A single aspartate, set in a loop, supplied the only acidic side chain at this site on a Suppressor of fused-like domain-containing protein from Pseudomonadota. Elsewhere the surface mixed aromatic and aliphatic side chains with glycines and polar or basic residues.

The target sequence: MQISDSEKAIARHLETVFGARPRVVVHRQAAEDPFYIGIAHAQDTPSPGLVTLSTIGVSNHPLYQDDGTEFPHTRLEFIASCEAGQESDLAEALFLAATFVGKSRGFACPGIFLHGLIGRFRPASPVPHALLTTPFAYEGLDAVKEFAGRRVSWLLVQAVSADEIDYAQAHSTSALEDVFEEAEIDWTSLDRACAMASR

The starting binder, a 120-residue nanobody numbered sequentially: QVQLQESGGGLVQAGGSLRLSCAASGSISRIFEMGWYRQAPGKQRELVAAITSGGSTNYANSVKGRFTISRDNAANTVYLQMNSLKPEDTAVYYCNVLDITSSNELYDYWGQGTQVTVSS

This is the structural model for those sequences.
């Protein structure tokens, strides 16, 4: 396995952000697949009892726009957190998000939905879809950073329900985020209740 | 809106064979993966086999050498040839399609499932 200079720099940055060296697990769909993604695991981050996962290597791949041209400003990595014990499912979800961008040329930015991303690995979850947002809870990952000459942005993968998607599409992603703040949702729970149920 | 139609399940004796098929129809944009998952009573749904639009395959270790996934791109149909069936293969088998819509969003579609029962 060949680790690029940018991947090494990202791993060092994640160690700084998390305050400890994360455990990195390599994911491939099949053993001979040249496409692979590292997923860093940080225990008790951002707080005790939670696990934070970040991709390493999505940014090795161009981010393609709908017209087939490369997005010139940044490349991506994904980040998410969950309760301890849910990280295996979340890692699979992050790997699928990574294949959407790095293998299938999906364009990702804040406000994009990945339908079924969570429910594929947690079928009973009330929040089976994902919204990509800016990583509001992760100081050090909330701005574009340069790693070995490559500009990288992180996107937070946040579990959402179909009703929450409907709300965001009817109003805005910003309006949905305001609802989440008002309801004080547990944004790290892959099994949380839909915020629209109380409205 | 994508509809998945599964067929080919049923009862078979151990050592026998079945062929599952799943046809995807409706508002299909760009399917990048099709596959088969299974769920036995009291167990979590697990991958059986997946195939990309380019023909790359992935198999669960428990089925390697016995099952073969293939697809007909013109018909948007995925097949699972299941040979040397064992009682442990008894489960509901679900077709799965990953589609990237024209609005550049991922959709994860699932069939209703087809029962496969392998008698000892």
């Amino acid at each position: 396995m060949q680790i690029s200079d940018s991947e090494k720099a990202i791993a060092r940055h994640l160690e700084t952000v998390f305050g400890a060296r994360p455990r990195v697990v390599v994911h491939r769909q099949a053993a001979e697949d040249p496409f692979y993604i590292g997923i860093a695991h940080a225990q008790d981050t951002p707080s005790p009892g939670l696990v934070t996962l970040s991709t390493i290597g999505v940014s090795n791949h161009p981010l393609y726009q709908d017209d087939g041209t490369e997005f010139p400003h940044t490349r991506l990595e994904f980040i998410a957190s969950c309760e301890a014990g849910q990280e295996s499912d979340l890692a699979e979800a992050l790997f699928l998000a990574a294949t959407f961008v790095g293998k299938s040329r999906g364009f990702a930015c804040p406000g994009i939905f990945l339908h079924g991303l969570i429910g594929r690995f947690r079928p009973a979850s009330p929040v089976p879809h994902a919204l990509l947002t800016t990583p509001f809870a992760y100081e050090g990952l909330d701005a574009v950073k340069e790693f070995a000459g490559r500009r990288v942005s992180w996107l937070l993968v946040q579990a959402v329900s179909a009703d929450e998607i409907d709300y965001a599409q009817a109003h805005s992603t910003s309006a949905l985020e305001d609802v989440f703040e008002e309801a004080e949702i547990d944004w790290t729970s892959l099994d949380r209740a839909c915020a629209m149920a109380s409205r | 809106q994508v509809q998945l139609q599964e067929s080919g399940g049923g009862l078979v004796q151990a050592g026998g064979s079945l062929r599952l098929s799943c046809a995807a129809s409706g508002s299909i944009s760009r399917i990048f993966e099709m596959g088969w998952y299974r769920q036995a009573p009291g167990k979590q749904r697990e991958l059986v086999a997946a195939i990309t639009s380019g023909g790359s395959t992935n198999y669960a270790n428990s089925v390697k050498g016995r099952f073969t996934i293939s697809r007909d791109n013109a018909a948007n149909t995925v097949y699972l040839q299941m040979n040397s069936l064992k009682p442990e293969d008894t489960a509901v088998y679900y077709c799965n399609v990953l589609d990237i819509t024209s609005s550049n969003e991922l959709y994860d579609y699932w069939g209703q499932g087809t029962q496969v029962t392998v008698s000892s």

All structures and binding effects here were computed, not measured, and may be mistaken. The starting nanobody could not be placed reliably on the target. Each round modified the parent sequence, meaning the best design up to that point.

Round 1 made S103D and E105R in CDR3, and predicted affinity improved greatly. A definite pose emerged, with binder R105 forming a salt bridge to target D66 and lying against target F107 and I112. Binder D103 only grazed D66 and F107. Arginine plausibly suited an acidic neighbour better than glutamate had, though the swaps were not separated here. Both entered the parent sequence.

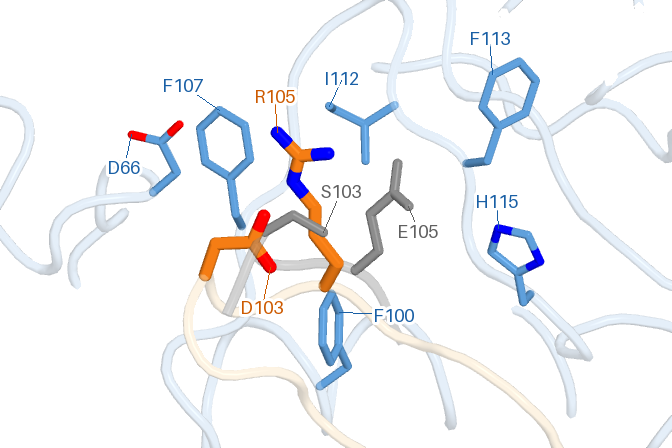
S103D and E105R near target D66, F107 and I112, with old side chains gray, new ones orange and target residues blue. These views use one predicted model apiece and draw its polar contacts as dashes; the text counts only contacts that most of the models share.

In round 2, the binder bearing L106D and D108E in CDR3 was predicted to engage the target far less tightly than the parent sequence. Binder L106 had nestled against target F100 and L114, hydrogen bonding backbone to backbone with H115, while binder D108 had touched target H115 and G116. The variant had no dependable pose. A charge in that greasy patch was a likely, but unisolated, cause.

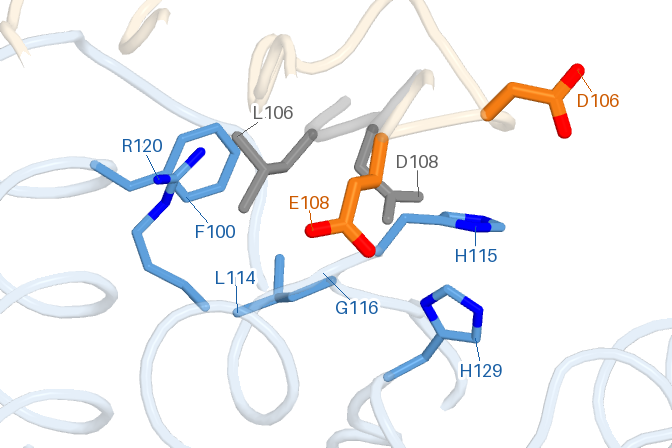
L106D and D108E laid onto the earlier pose, near target F100, L114, H115 and G116.

Round 3 paired S56L in CDR2 with Y107E in CDR3, for a large predicted loss. Binder S56 had only brushed target Q29 and A30, whereas binder Y107 had rested on target H115. The model could no longer settle on a pose, perhaps because glutamate lacked tyrosine's flat ring, although the leucine could also have contributed.

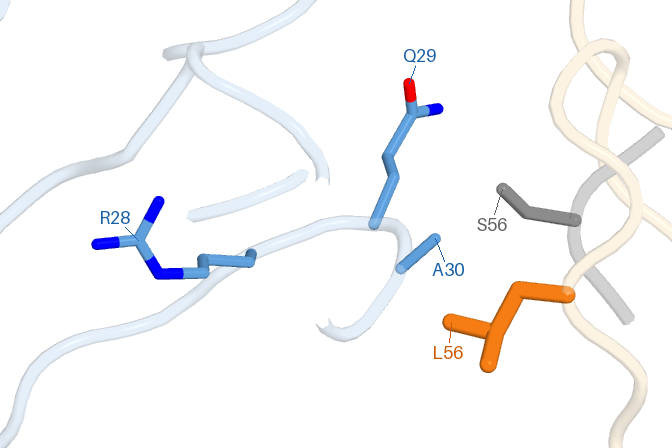
S56L beside target R28, Q29 and A30.

With L98V and D108E, both in CDR3, round 4 saw predicted affinity fall sharply. Binder L98 had leaned on target R120, and binder D108 on target H115 and G116. Shortening one side chain and lengthening the other preserved their chemistry, yet left no credible placement.

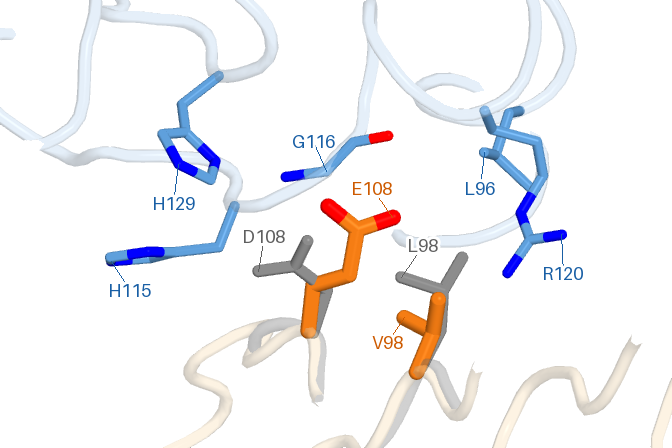
L98V and D108E laid onto the earlier pose, near target H115, G116 and R120.

Round 5 tried R105S alone in CDR3, and modelled binding was far weaker. Serine had neither the charge to pair with target D66 nor the length to cover target F107 and I112, and the pose became uncertain. This single swap supported reading the binder's arginine as an anchor.

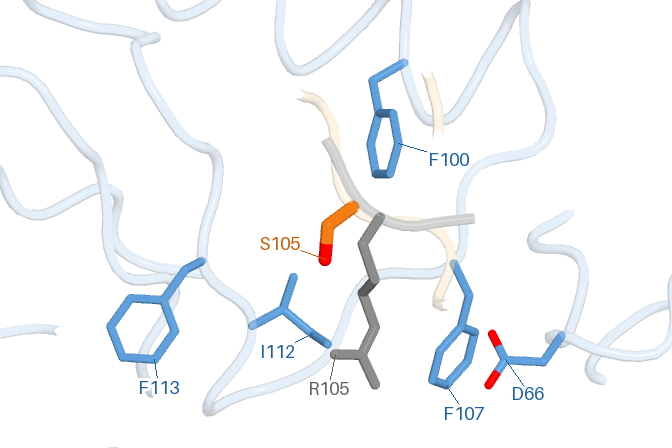
R105S near target D66, F107 and I112.

Round 6, S53G in CDR2, brought a predicted loss. Neither serine nor glycine touched the target consistently, so any effect was presumably indirect. Binder L98 and L106 gained contact with target L96, and binder Y107 hydrogen bonded to target H115. However, binder F32 left target F100, while target R120 lost its packing with binder E33 and its backbone hydrogen bond from binder Y37.

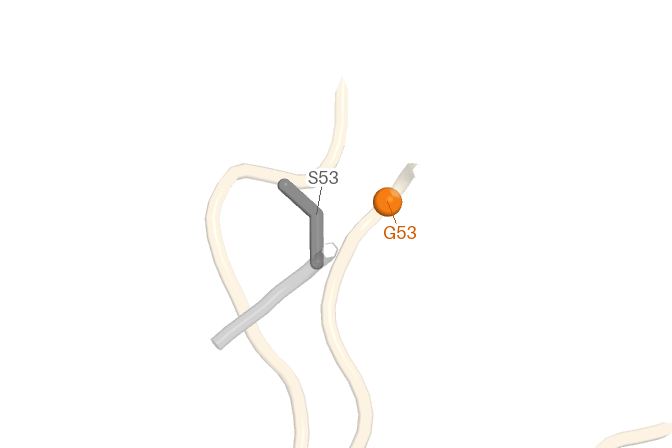
S53G, with no target residue close enough to draw.

In round 7, L98V and D103F in CDR3 greatly diminished predicted affinity. Binder L98 had met target R120, and binder D103 had skimmed target D66 and F107; the variant had no trustworthy pose. L98V had now appeared in two losses, but never by itself.

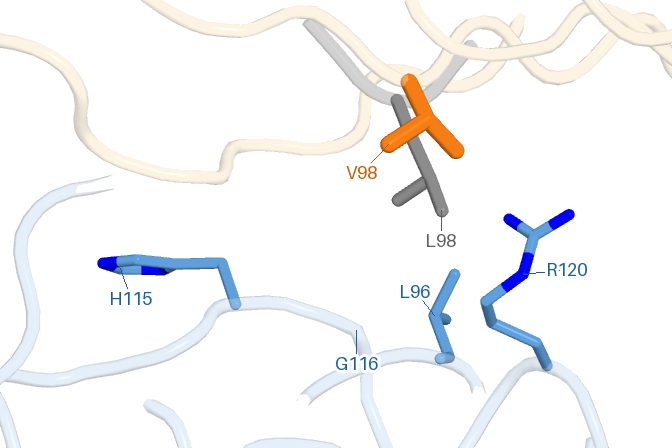
L98V near target L96, H115, G116 and R120.

Round 8 introduced S102P in CDR3, and this binder was expected to hold the target far more tightly. The serine had made no lasting contact, and the proline merely grazed target D66. Target R120 even lost hydrogen bonds from binder Y37 and N96, and packing with binder L98. The contacts did not explain the gain; proline's restricted backbone may have steadied the loop. S102P joined the parent sequence.

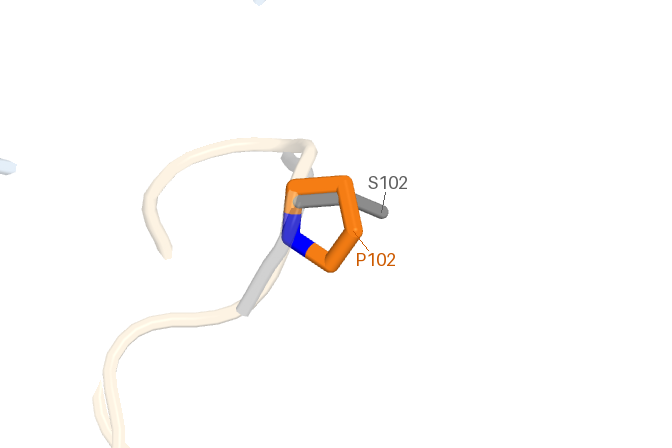
S102P, with no target residue near enough to show.

Round 9 combined N58Q in CDR2 with D108L in CDR3, giving a large predicted loss. Binder Q58 hydrogen bonded to target R120, which the shorter asparagine had scarcely reached. Binder L108 kept the aspartate's contact with target G116 but lost H115. The new hydrogen bond was not enough to carry the pair.

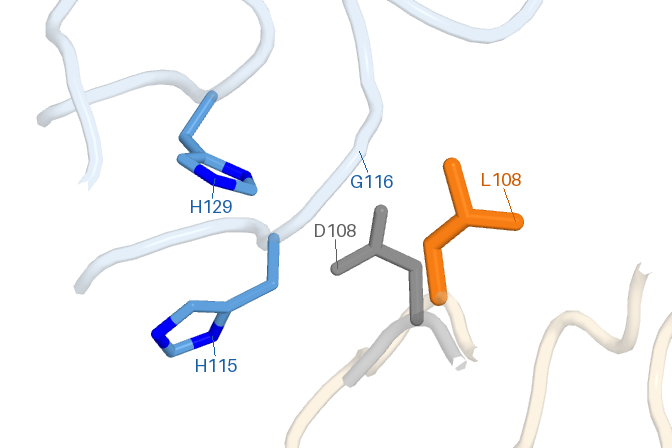
D108L near target H115, G116 and H129.

In round 10, predicted affinity dropped steeply with I100W in CDR3. The binder's isoleucine had sat against target F100, and with tryptophan no convincing pose remained. Both are hydrophobic, so the larger ring system probably did not fit.

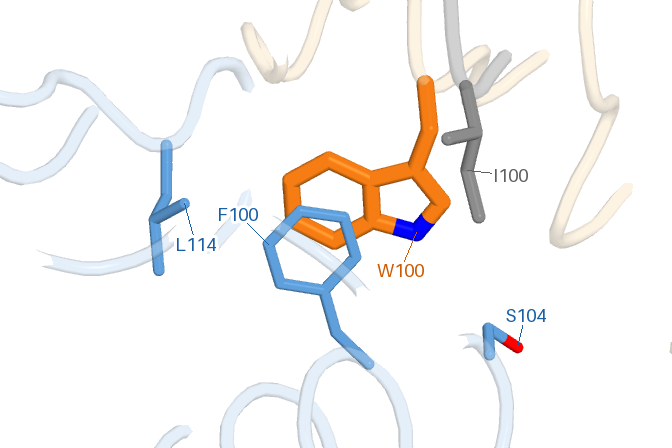
I100W laid onto the earlier pose, near target F100, S104 and L114.

The round 11 binder, bearing L106S and D108L in CDR3, was modelled as binding much less tightly. The variant could not be placed with confidence. Serine, like aspartate earlier, offered little to replace binder L106 against target F100 and L114. Again, though, binder D108 beside target H115 and G116 had changed too, so the blame could not be assigned.

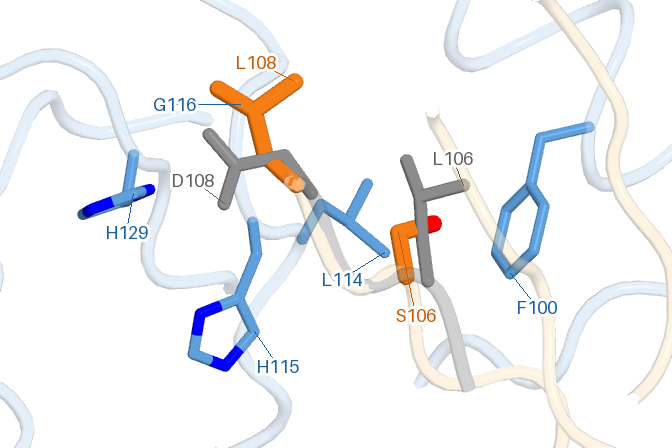
L106S and D108L laid onto the earlier pose, near target F100, L114, H115 and G116.

Round 12, E33I in CDR1, produced a large predicted loss. Binder E33 had lain along target R120 and formed a salt bridge with it. Isoleucine could not pair with that charge, and it met target V144 in a different pose, suggesting that the bridge had helped orient the nanobody.

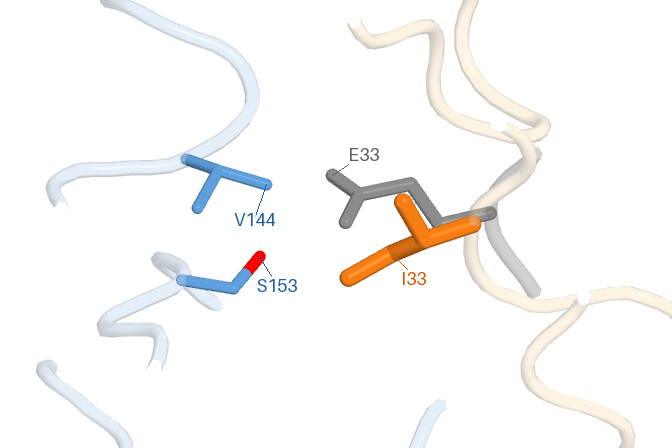
E33I near target V144 and S153, with the old binder laid onto the new pose.

Round 13 took S56G in CDR2 with D108L in CDR3, and predicted affinity declined severely. Binder S56 had by now settled against target Q29, and binder D108 still met target H115 and G116. No reliable pose survived. Every pairing containing D108L had fared badly, which cast suspicion on the leucine without isolating it.

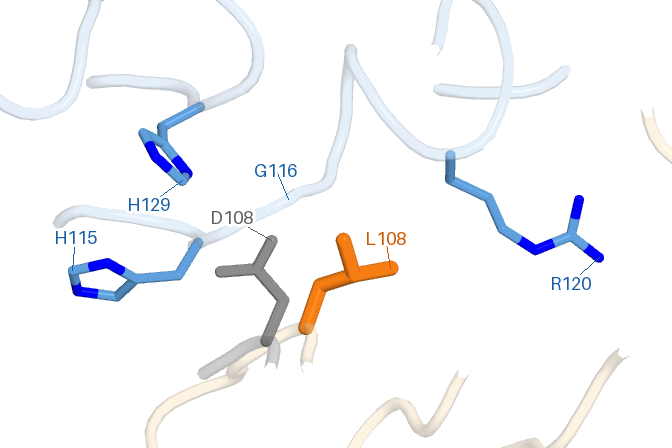
D108L near target H115, G116 and R120.

In round 14, the binder with S53G in CDR2 and D108S in CDR3 was predicted to bind more tightly than the parent sequence. Binder position 53 still made no regular contact. Binder S108 kept target H115 but let go of G116, and binder Y37 lost its hydrogen bond to the target R120 backbone. These contacts did not account for the gain. S53G alone had hurt, hinting that the small, neutral serine helped, but that test preceded S102P. Both swaps were kept.

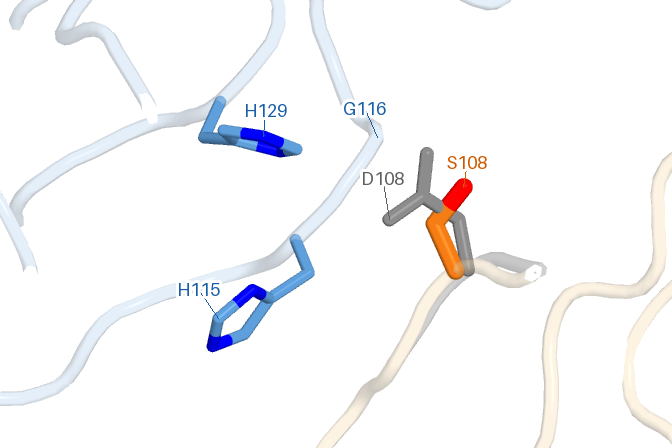
D108S near target H115, G116 and H129.

Round 15 made N104L and Y107F in CDR3, for a predicted loss. Binder L104 touched target D66, G106 and F107 and kept the backbone pairing with F107, but lacked asparagine's hydrogen bond to the D66 backbone. The binder's new phenylalanine stayed on target H115, and binder R105 added packing with target D66. The extra packing perhaps failed to repay the missing hydrogen bond, though the lost tyrosine hydroxyl could also have mattered.

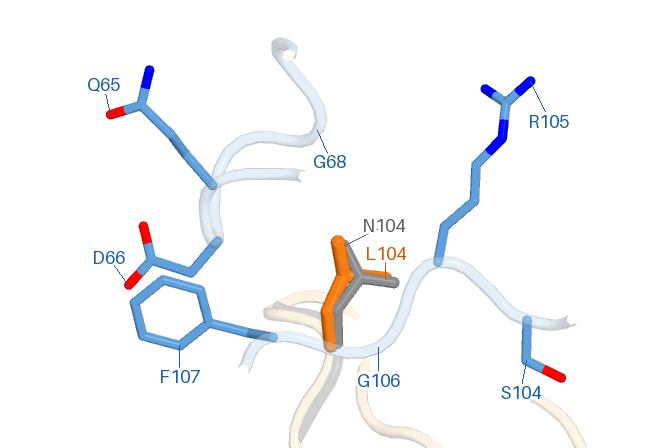
N104L near target D66, G106 and F107.

With N58Y in CDR2 and Y107R in CDR3, round 16 saw predicted affinity diminish greatly. The pose changed: binder position 58 went from the fringe of target R120 to H73, and position 107 left target H115 to lie against D66 in a salt bridge. Favourable charge pairing in a rearranged complex did not ensure a better design.

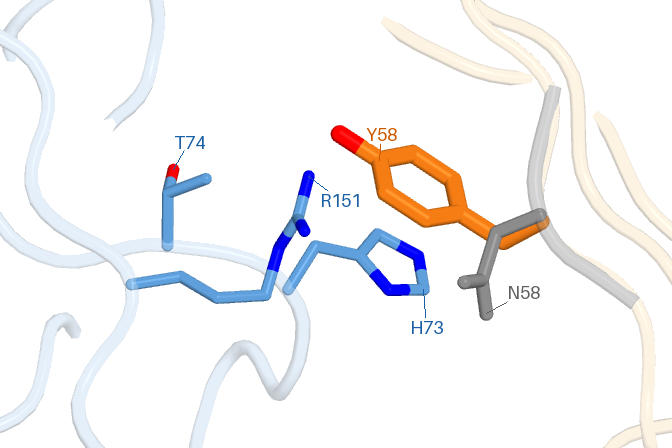
N58Y near target H73, T74 and R151, with the old binder laid onto the new pose.

The best design came from round 14 and carried S53G, S102P, S103D, E105R and D108S. It had a confidently modelled interface and far better predicted binding than the start.

Its sequence: QVQLQESGGGLVQAGGSLRLSCAASGSISRIFEMGWYRQAPGKQRELVAAITGGGSTNYANSVKGRFTISRDNAANTVYLQMNSLKPEDTAVYYCNVLDITPDNRLYSYWGQGTQVTVSS

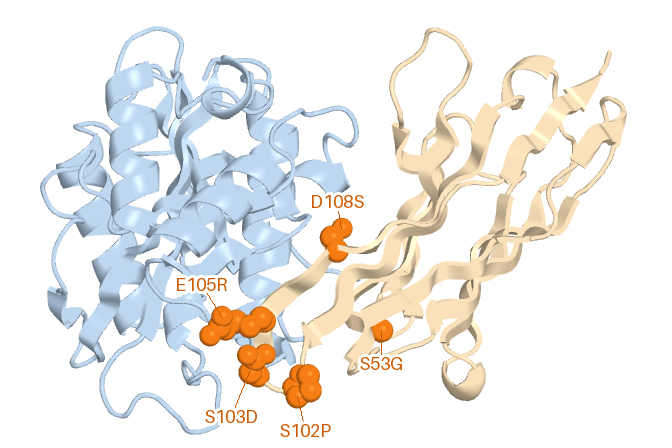
The final complex, with the target pale blue, the binder pale orange and side chains differing from the start as orange spheres.

For this target, the predictions favored two opposite charges: binder R105 for target D66, and binder E33 for target R120. They also favored hydrophobic cover for target F100, supplied by binder F32, I100 and L106, with the leucine reaching target L114. Binder N104 and L106 paired their backbones with target F107 and H115, while binder Y107 and a small S108 rested on H115. Proline was preferred to serine at binder position 102. At the margins, binder R30 hydrogen bonded to the target S104 backbone, and framework residues Y37, Q44 and R45 met target P123 or A124.

The clearest things to avoid, by these predictions, were removing either salt bridge and putting tryptophan at binder position 100. Paired swaps argued more tentatively against polar residues at binder position 106, charges at 107, valine at 98, and leucine at 104 or 108.